User: Here are the two sequences.

Target, a putative anti-sigma regulatory factor (serine/threonine protein kinase) from Herpetosiphon: MVDIVIPARIDLLVEIASTVRRFLQTLPIIEQHPQLIYNIELAVHEICTNIITHAYEFNNAGSIAINVRFYSLTNQLEINIYDWGKPFYADQRRLPDLEHGQEGGYGLFIVEQVLDSLCYRRTATGNHWQLIKQLGATYEHC

Starting minibinder: SSKKIAKNLLFLFKFLEKKGITFDEIDNMSEEEKEALEEEAIAVVIEENKKEGDGSEESKRLVRLHVKFAINNPMKLKVLYEPMQQQQQ

What is the site like?

Reply: Target helices supply hydrophobic Tyr38, Leu42, Tyr106, Phe109 and Ile110 and acidic Glu41 and Glu46, beside a loop running from Asp97 to Glu103. All structures and outcomes here are computed predictions, not measurements. Mutated residues are the binder's, their partners are the target's, and each candidate is compared with the parent sequence, the best so far.

User: What about phenylalanine in place of Ile5, glutamine in place of Lys68 and glutamate in place of Gln87?

Reply: Ile5 touches Ile110, Lys68 lies against Tyr38, and Gln87 meets Gly101 and hydrogen-bonds to Tyr106. The candidate scores far below the parent sequence. No reliable complex emerges, so the cause is unclear.

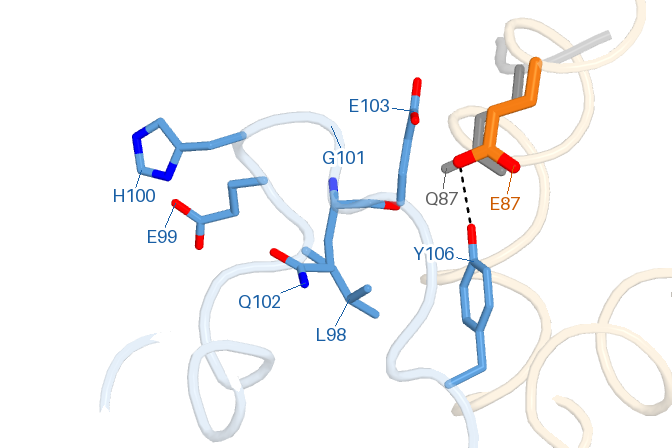
Glutamate in place of Gln87 near Gly101 and Tyr106, with the old side chain gray, the new orange and target residues blue. These views use one predicted model apiece and draw its polar contacts as dashes; the text counts only contacts that most of the models share.

User: And phenylalanine in place of Leu9, with leucine in place of Gln87?

Reply: Leu9, in helix 1, only grazes Ile110. This pair is far superior by the score and becomes the parent sequence. Phe9 rests on Ile110, Leu87 lies along Gly101 to Glu103, and binder Ser2 gains backbone hydrogen bonds to Gly105 and Tyr106. The larger ring may fill a hydrophobic gap, though either mutation could contribute.

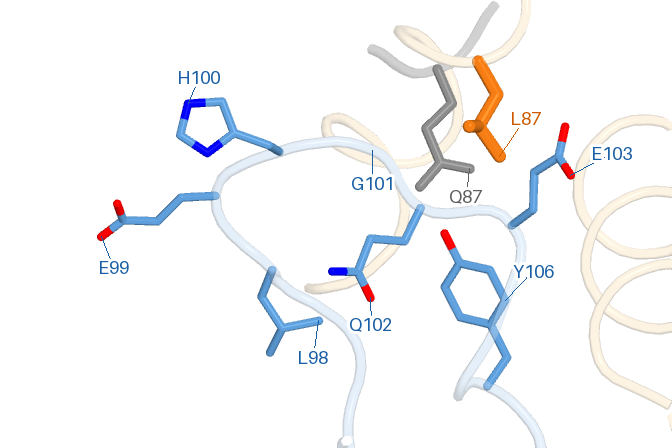
Leucine in place of Gln87, with Leu98 to Glu103 and Tyr106.

User: Serine in place of Leu80, with glutamine in place of Leu87?

Reply: Both sit in helix 5, Leu80 against Tyr106 and Phe109, and Leu87 along the loop. The change is predicted to be very harmful, and the binder's placement becomes uncertain. Small, polar serine probably covers those rings poorly.

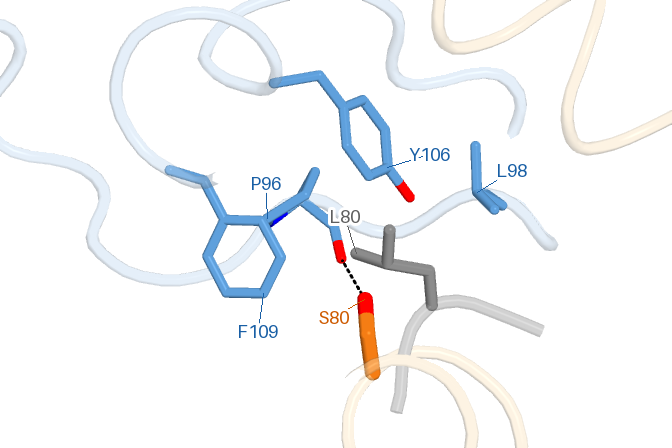
Serine in place of Leu80, near Tyr106 and Phe109.

User: Leucine in place of Phe9, tyrosine in place of Arg61 and glutamine in place of Leu87?

Reply: Besides the Ile110 and loop contacts, this alters helix 4, where Arg61 forms a salt bridge with Glu41 and a hydrogen bond with His45. It scores below the parent sequence. Tyr61 reaches Ala17 and bonds to Glu41, and Gln87 bonds to the loop and Tyr106. Leu9 hardly reaches Ile110 and binder Ser2 loses backbone bonds, which may explain the decline.

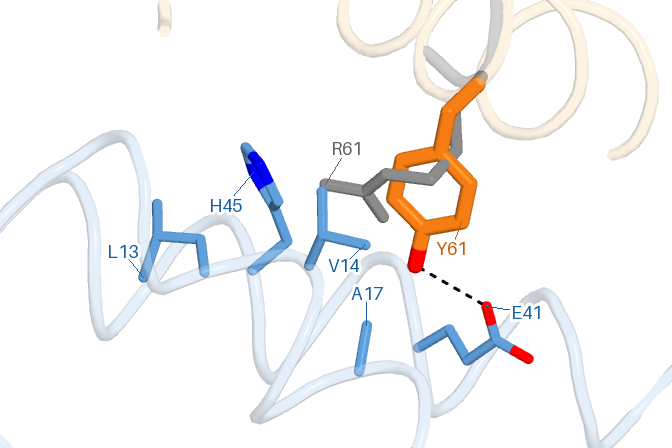
Tyrosine in place of Arg61, near Ala17, Glu41 and His45.

User: Phenylalanine in place of Leu62, arginine in place of Lys68 and asparagine in place of Leu80?

Reply: The old residues touch His45, Tyr38 and the Tyr106 and Phe109 rings, respectively. The result is far inferior by the score, with no dependable pose. A polar residue at 80 is again a suspect.

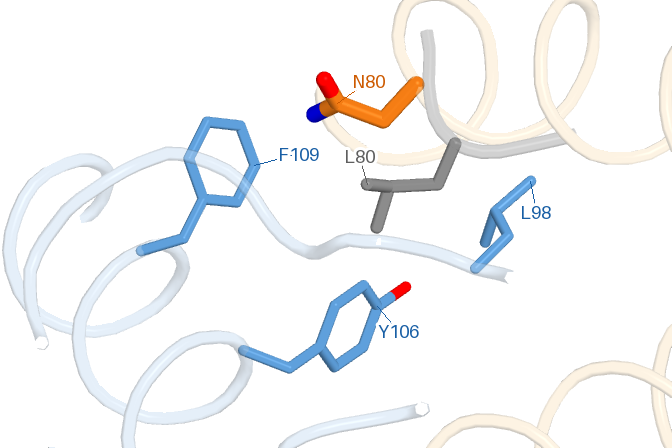
Asparagine in place of Leu80, near Leu98, Tyr106 and Phe109.

User: Tyrosine in place of both Phe9 and Phe69, with methionine in place of Gln86?

Reply: Phe9 covers Ile110, Phe69 contacts Leu42, Ile110, Gln113 and Val114, and Gln86 bonds to the Gly101 backbone. These mutations score far below the parent sequence and leave the docking unresolved. Burying hydroxyls against hydrophobic residues may be costly.

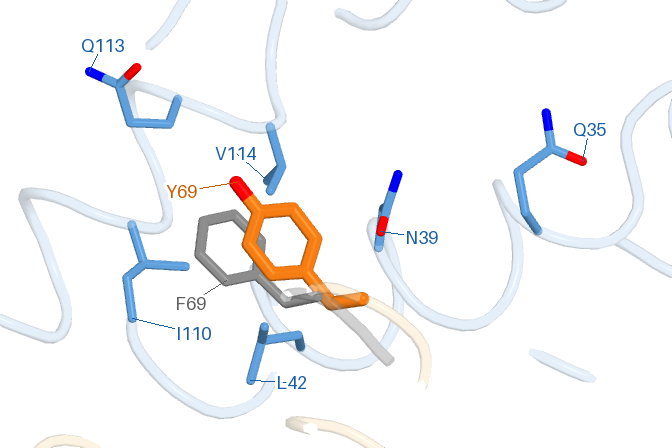
Tyrosine in place of Phe69, near Leu42, Ile110 and Val114.

User: Arginine in place of Lys68, with glutamine in place of Leu87?

Reply: Lys68 leans on Tyr38, and Leu87 on the loop. The pair is predicted to be harmless, scoring about level, and is not kept. Arg68 still meets Tyr38, while Gln87 bonds to Tyr106. This suggests that Phe9 drove the earlier gain more than Leu87 did.

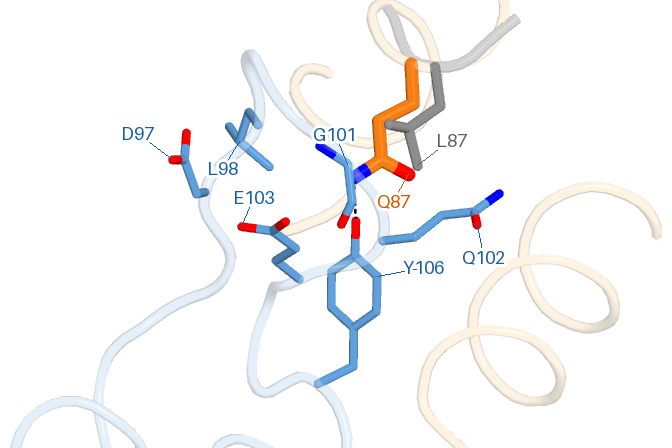
Glutamine in place of Leu87, near Gly101, Gln102 and Tyr106.

User: Valine in place of Ser2, serine in place of Ala6 and alanine in place of Phe69?

Reply: Ser2 bonds to the backbone from Gly105 to Gly107, Ala6 touches Tyr106, and Phe69 covers the Leu42 patch. The candidate is far inferior by the score and has no trustworthy pose. Lost hydrophobic contact is a possible cause.

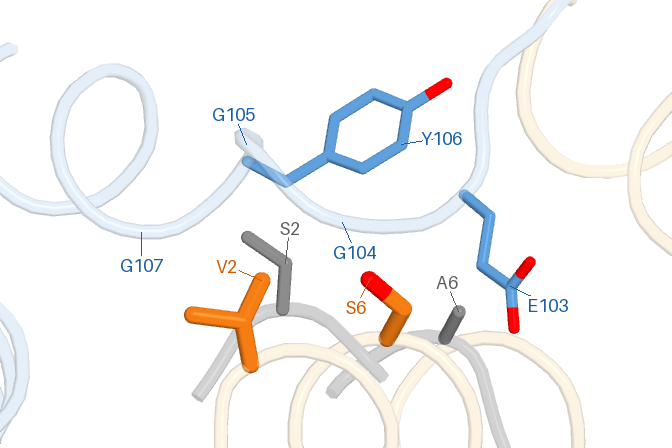
Valine in place of Ser2 and serine in place of Ala6, near Glu103 to Gly107.

User: Methionine in place of Arg64, glutamate in place of Lys68 and threonine in place of Phe69?

Reply: Arg64 and Lys68 both lie against Tyr38, next to Phe69's patch. Together the mutations are predicted to be very harmful. Met64 makes no lasting contact, Glu68 stays on Tyr38, and Thr69 touches Leu42 and Val114 and bonds to the Tyr38 backbone. Added polarity or lost positive charge might be responsible.

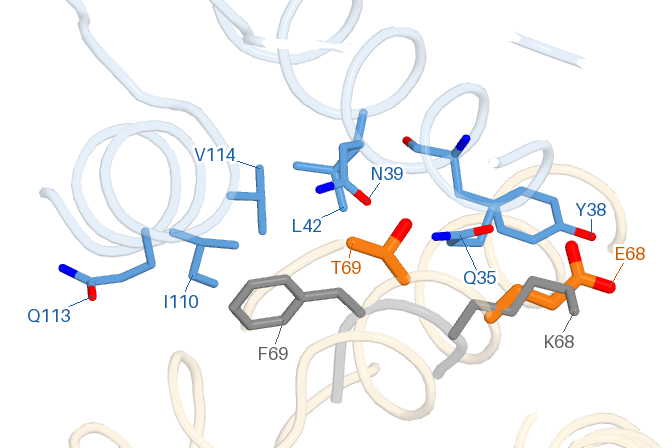
Threonine in place of Phe69 and glutamate in place of Lys68, near Tyr38 and Leu42.

User: Leucine in place of Ile5, with arginine in place of Lys68?

Reply: Ile5 sits against Tyr106 and Ile110, and Lys68 against Tyr38. This scores far below the parent sequence. Arg68 keeps its partner, but Leu5 leaves the hydrophobic pair for Glu46. Since Arg68 seemed tolerated before, leucine's different branching is the likelier cause.

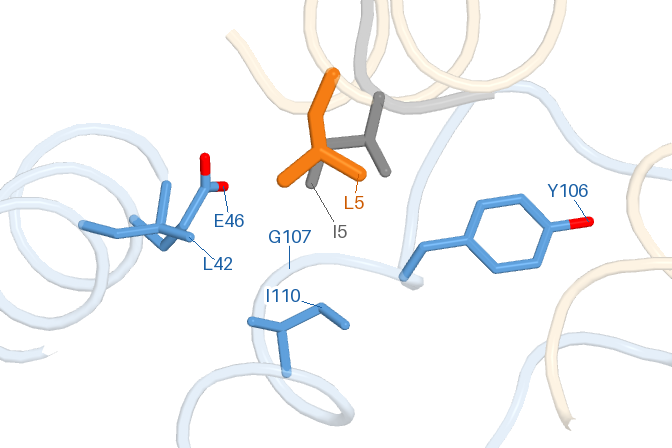
Leucine in place of Ile5, near Glu46, Tyr106 and Ile110.

User: Histidine in place of Phe9, tyrosine in place of Arg64 and leucine in place of Phe69?

Reply: Both phenylalanines touch Ile110, and Arg64 touches Tyr38. The combination is far inferior by the score, without a settled complex. Histidine may be too polar for Ile110, but its effect is not isolated.

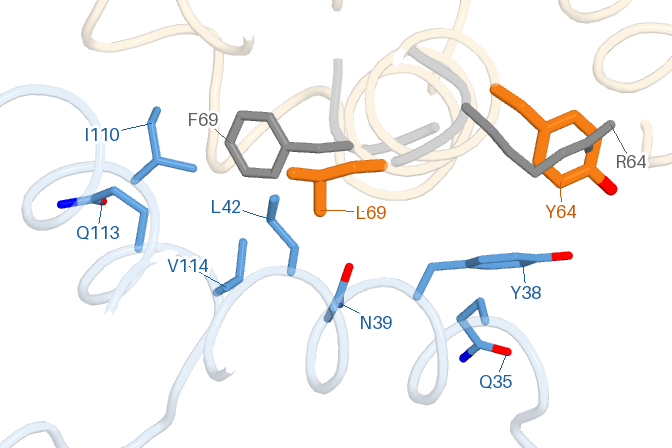
Leucine in place of Phe69 and tyrosine in place of Arg64, near Tyr38, Leu42 and Ile110.

User: Tyrosine in place of Arg61, valine in place of Phe69 and leucine in place of Met84?

Reply: Arg61 pairs with Glu41, Phe69 spans Leu42 to Val114, and Met84 touches Tyr106. The candidate scores far above the parent sequence and replaces it. Tyr61 meets Val14 and bonds to Glu41, Val69 nestles against Tyr38 and Leu42, and Leu84 stays on Tyr106. Binder Ile5 gains Leu42 and binder Asn73 bonds to Asn39, while binder Ser2 loses backbone bonds, so those appear dispensable. Compact, nonpolar valine may let the helices settle differently, though the three mutations share the credit.

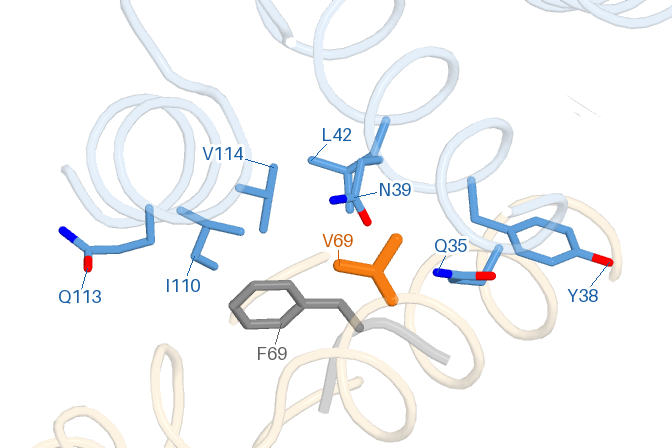
Valine in place of Phe69, near Tyr38, Asn39 and Leu42.

User: Alanine in place of Tyr61, valine in place of Leu77 and lysine in place of Leu87?

Reply: Tyr61 holds Val14 and Glu41, Leu77 touches Ile110 and Gln113, and Leu87 now meets Gln102 and Tyr106. This is predicted to be harmful. None of the replacements keeps a steady contact, and alanine and valine are probably too short.

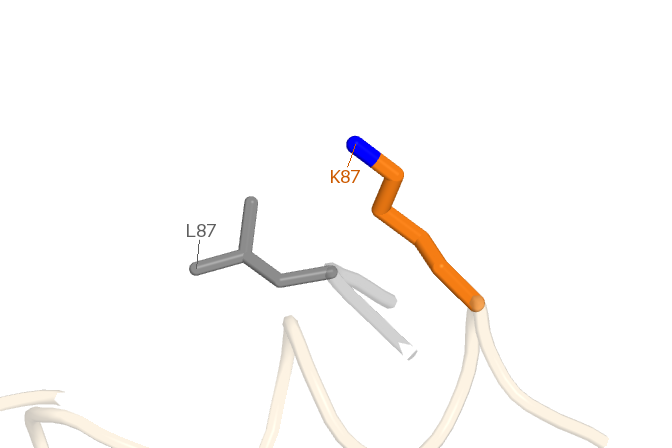
Lysine in place of Leu87, with the old binder laid onto the new pose and no target residue near enough to draw.

User: Arginine in place of Glu38, lysine in place of Tyr61 and glutamine in place of Leu87?

Reply: Binder Glu38, in helix 3, has no regular partner, while Tyr61 touches Val14 and Glu41, and Leu87 touches Gln102 and Tyr106. The candidate is far inferior by the score. Arg38 also lacks a partner, Gln87 bonds to the Gln102 backbone, and Lys61 only brushes Val14, without the Glu41 bond. Losing the tyrosine plausibly matters.

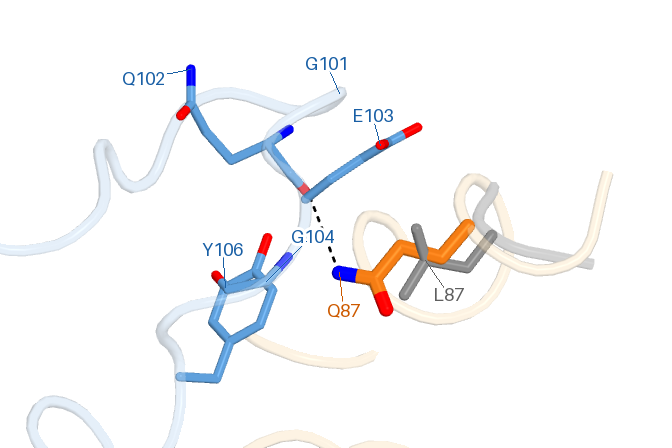
Glutamine in place of Leu87, near Gln102 and Tyr106.

User: Methionine in place of Ile5, phenylalanine in place of Leu62 and valine in place of Leu80?

Reply: Ile5 touches Leu42, Glu46 and Ile110, Leu62 touches His45, and Leu80 touches Tyr106, Phe109 and Ile110. This set scores below the parent sequence. The replacements keep those partners, but binder Tyr61 loses Val14 and binder Leu77 loses Ile110, suggesting that the new shapes disturb the surrounding fit.

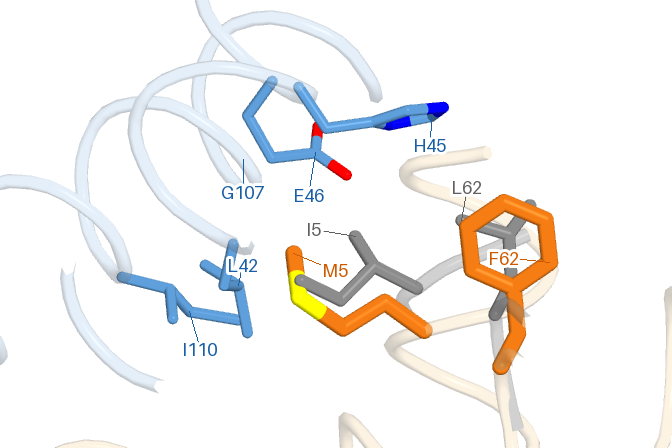
Methionine in place of Ile5 and phenylalanine in place of Leu62, near Leu42, His45 and Ile110.

User: Alanine in place of Asn73, with tryptophan in place of Gln86?

Reply: Asn73, in a binder loop, bonds to Asn39, and Gln86 skims Glu99 to Gly101. The pair is predicted to be harmful. Ala73 loses the hydrogen bond, a likely cost, and Trp86 only grazes Gln102.

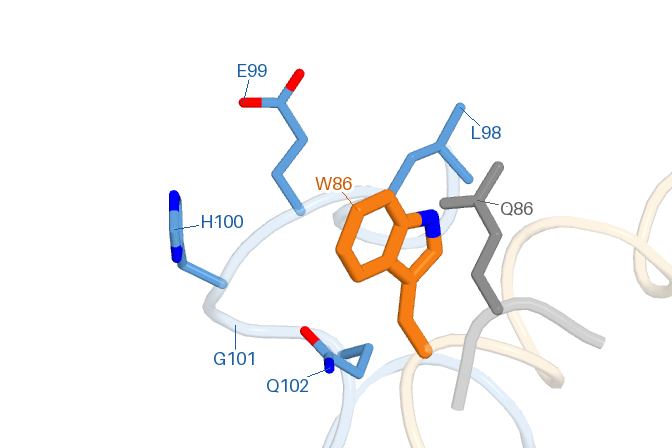
Tryptophan in place of Gln86, near Leu98 to Gln102.

User: Which design is best overall?

Reply: The one carrying Phe9, Tyr61, Val69, Leu84 and Leu87, which scores far above the start with a confidently predicted interface.

Its sequence: SSKKIAKNFLFLFKFLEKKGITFDEIDNMSEEEKEALEEEAIAVVIEENKKEGDGSEESKYLVRLHVKVAINNPMKLKVLYEPLQQLQQ

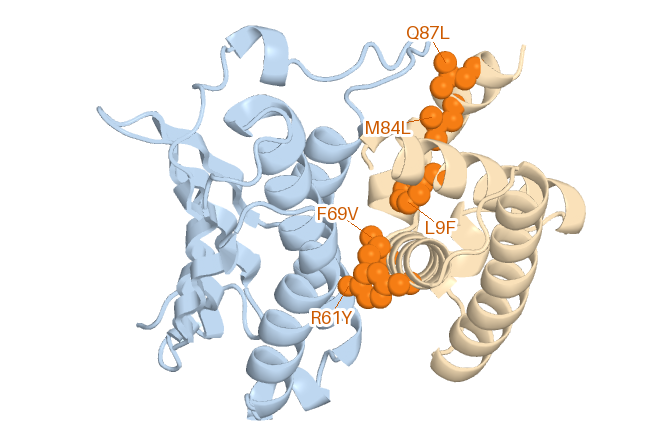
The whole final complex, with the target pale blue, the binder pale orange and side chains that differ from the start as orange spheres.

User: What does this target want from a binder?

Reply: The predictions favor hydrophobic side chains of the proper shape over Leu42, Tyr106, Phe109 and Ile110. On the binder, that means isoleucine at 5, phenylalanine at 9, compact valine at 69 and leucines at 77, 80 and 84. Around this core, they favor tyrosine at 61, reaching Val14 and Glu41, and asparagine at 73, bonding to Asn39. Positions 68 and 87 seem more tolerant, at least of arginine and glutamine respectively.

The predictions argue against polar residues at 9, 69 or 80, shortening 61 or 77, and assuming that similar hydrophobic residues are interchangeable at 5. Because the mutations came in groups, each preference is an inference.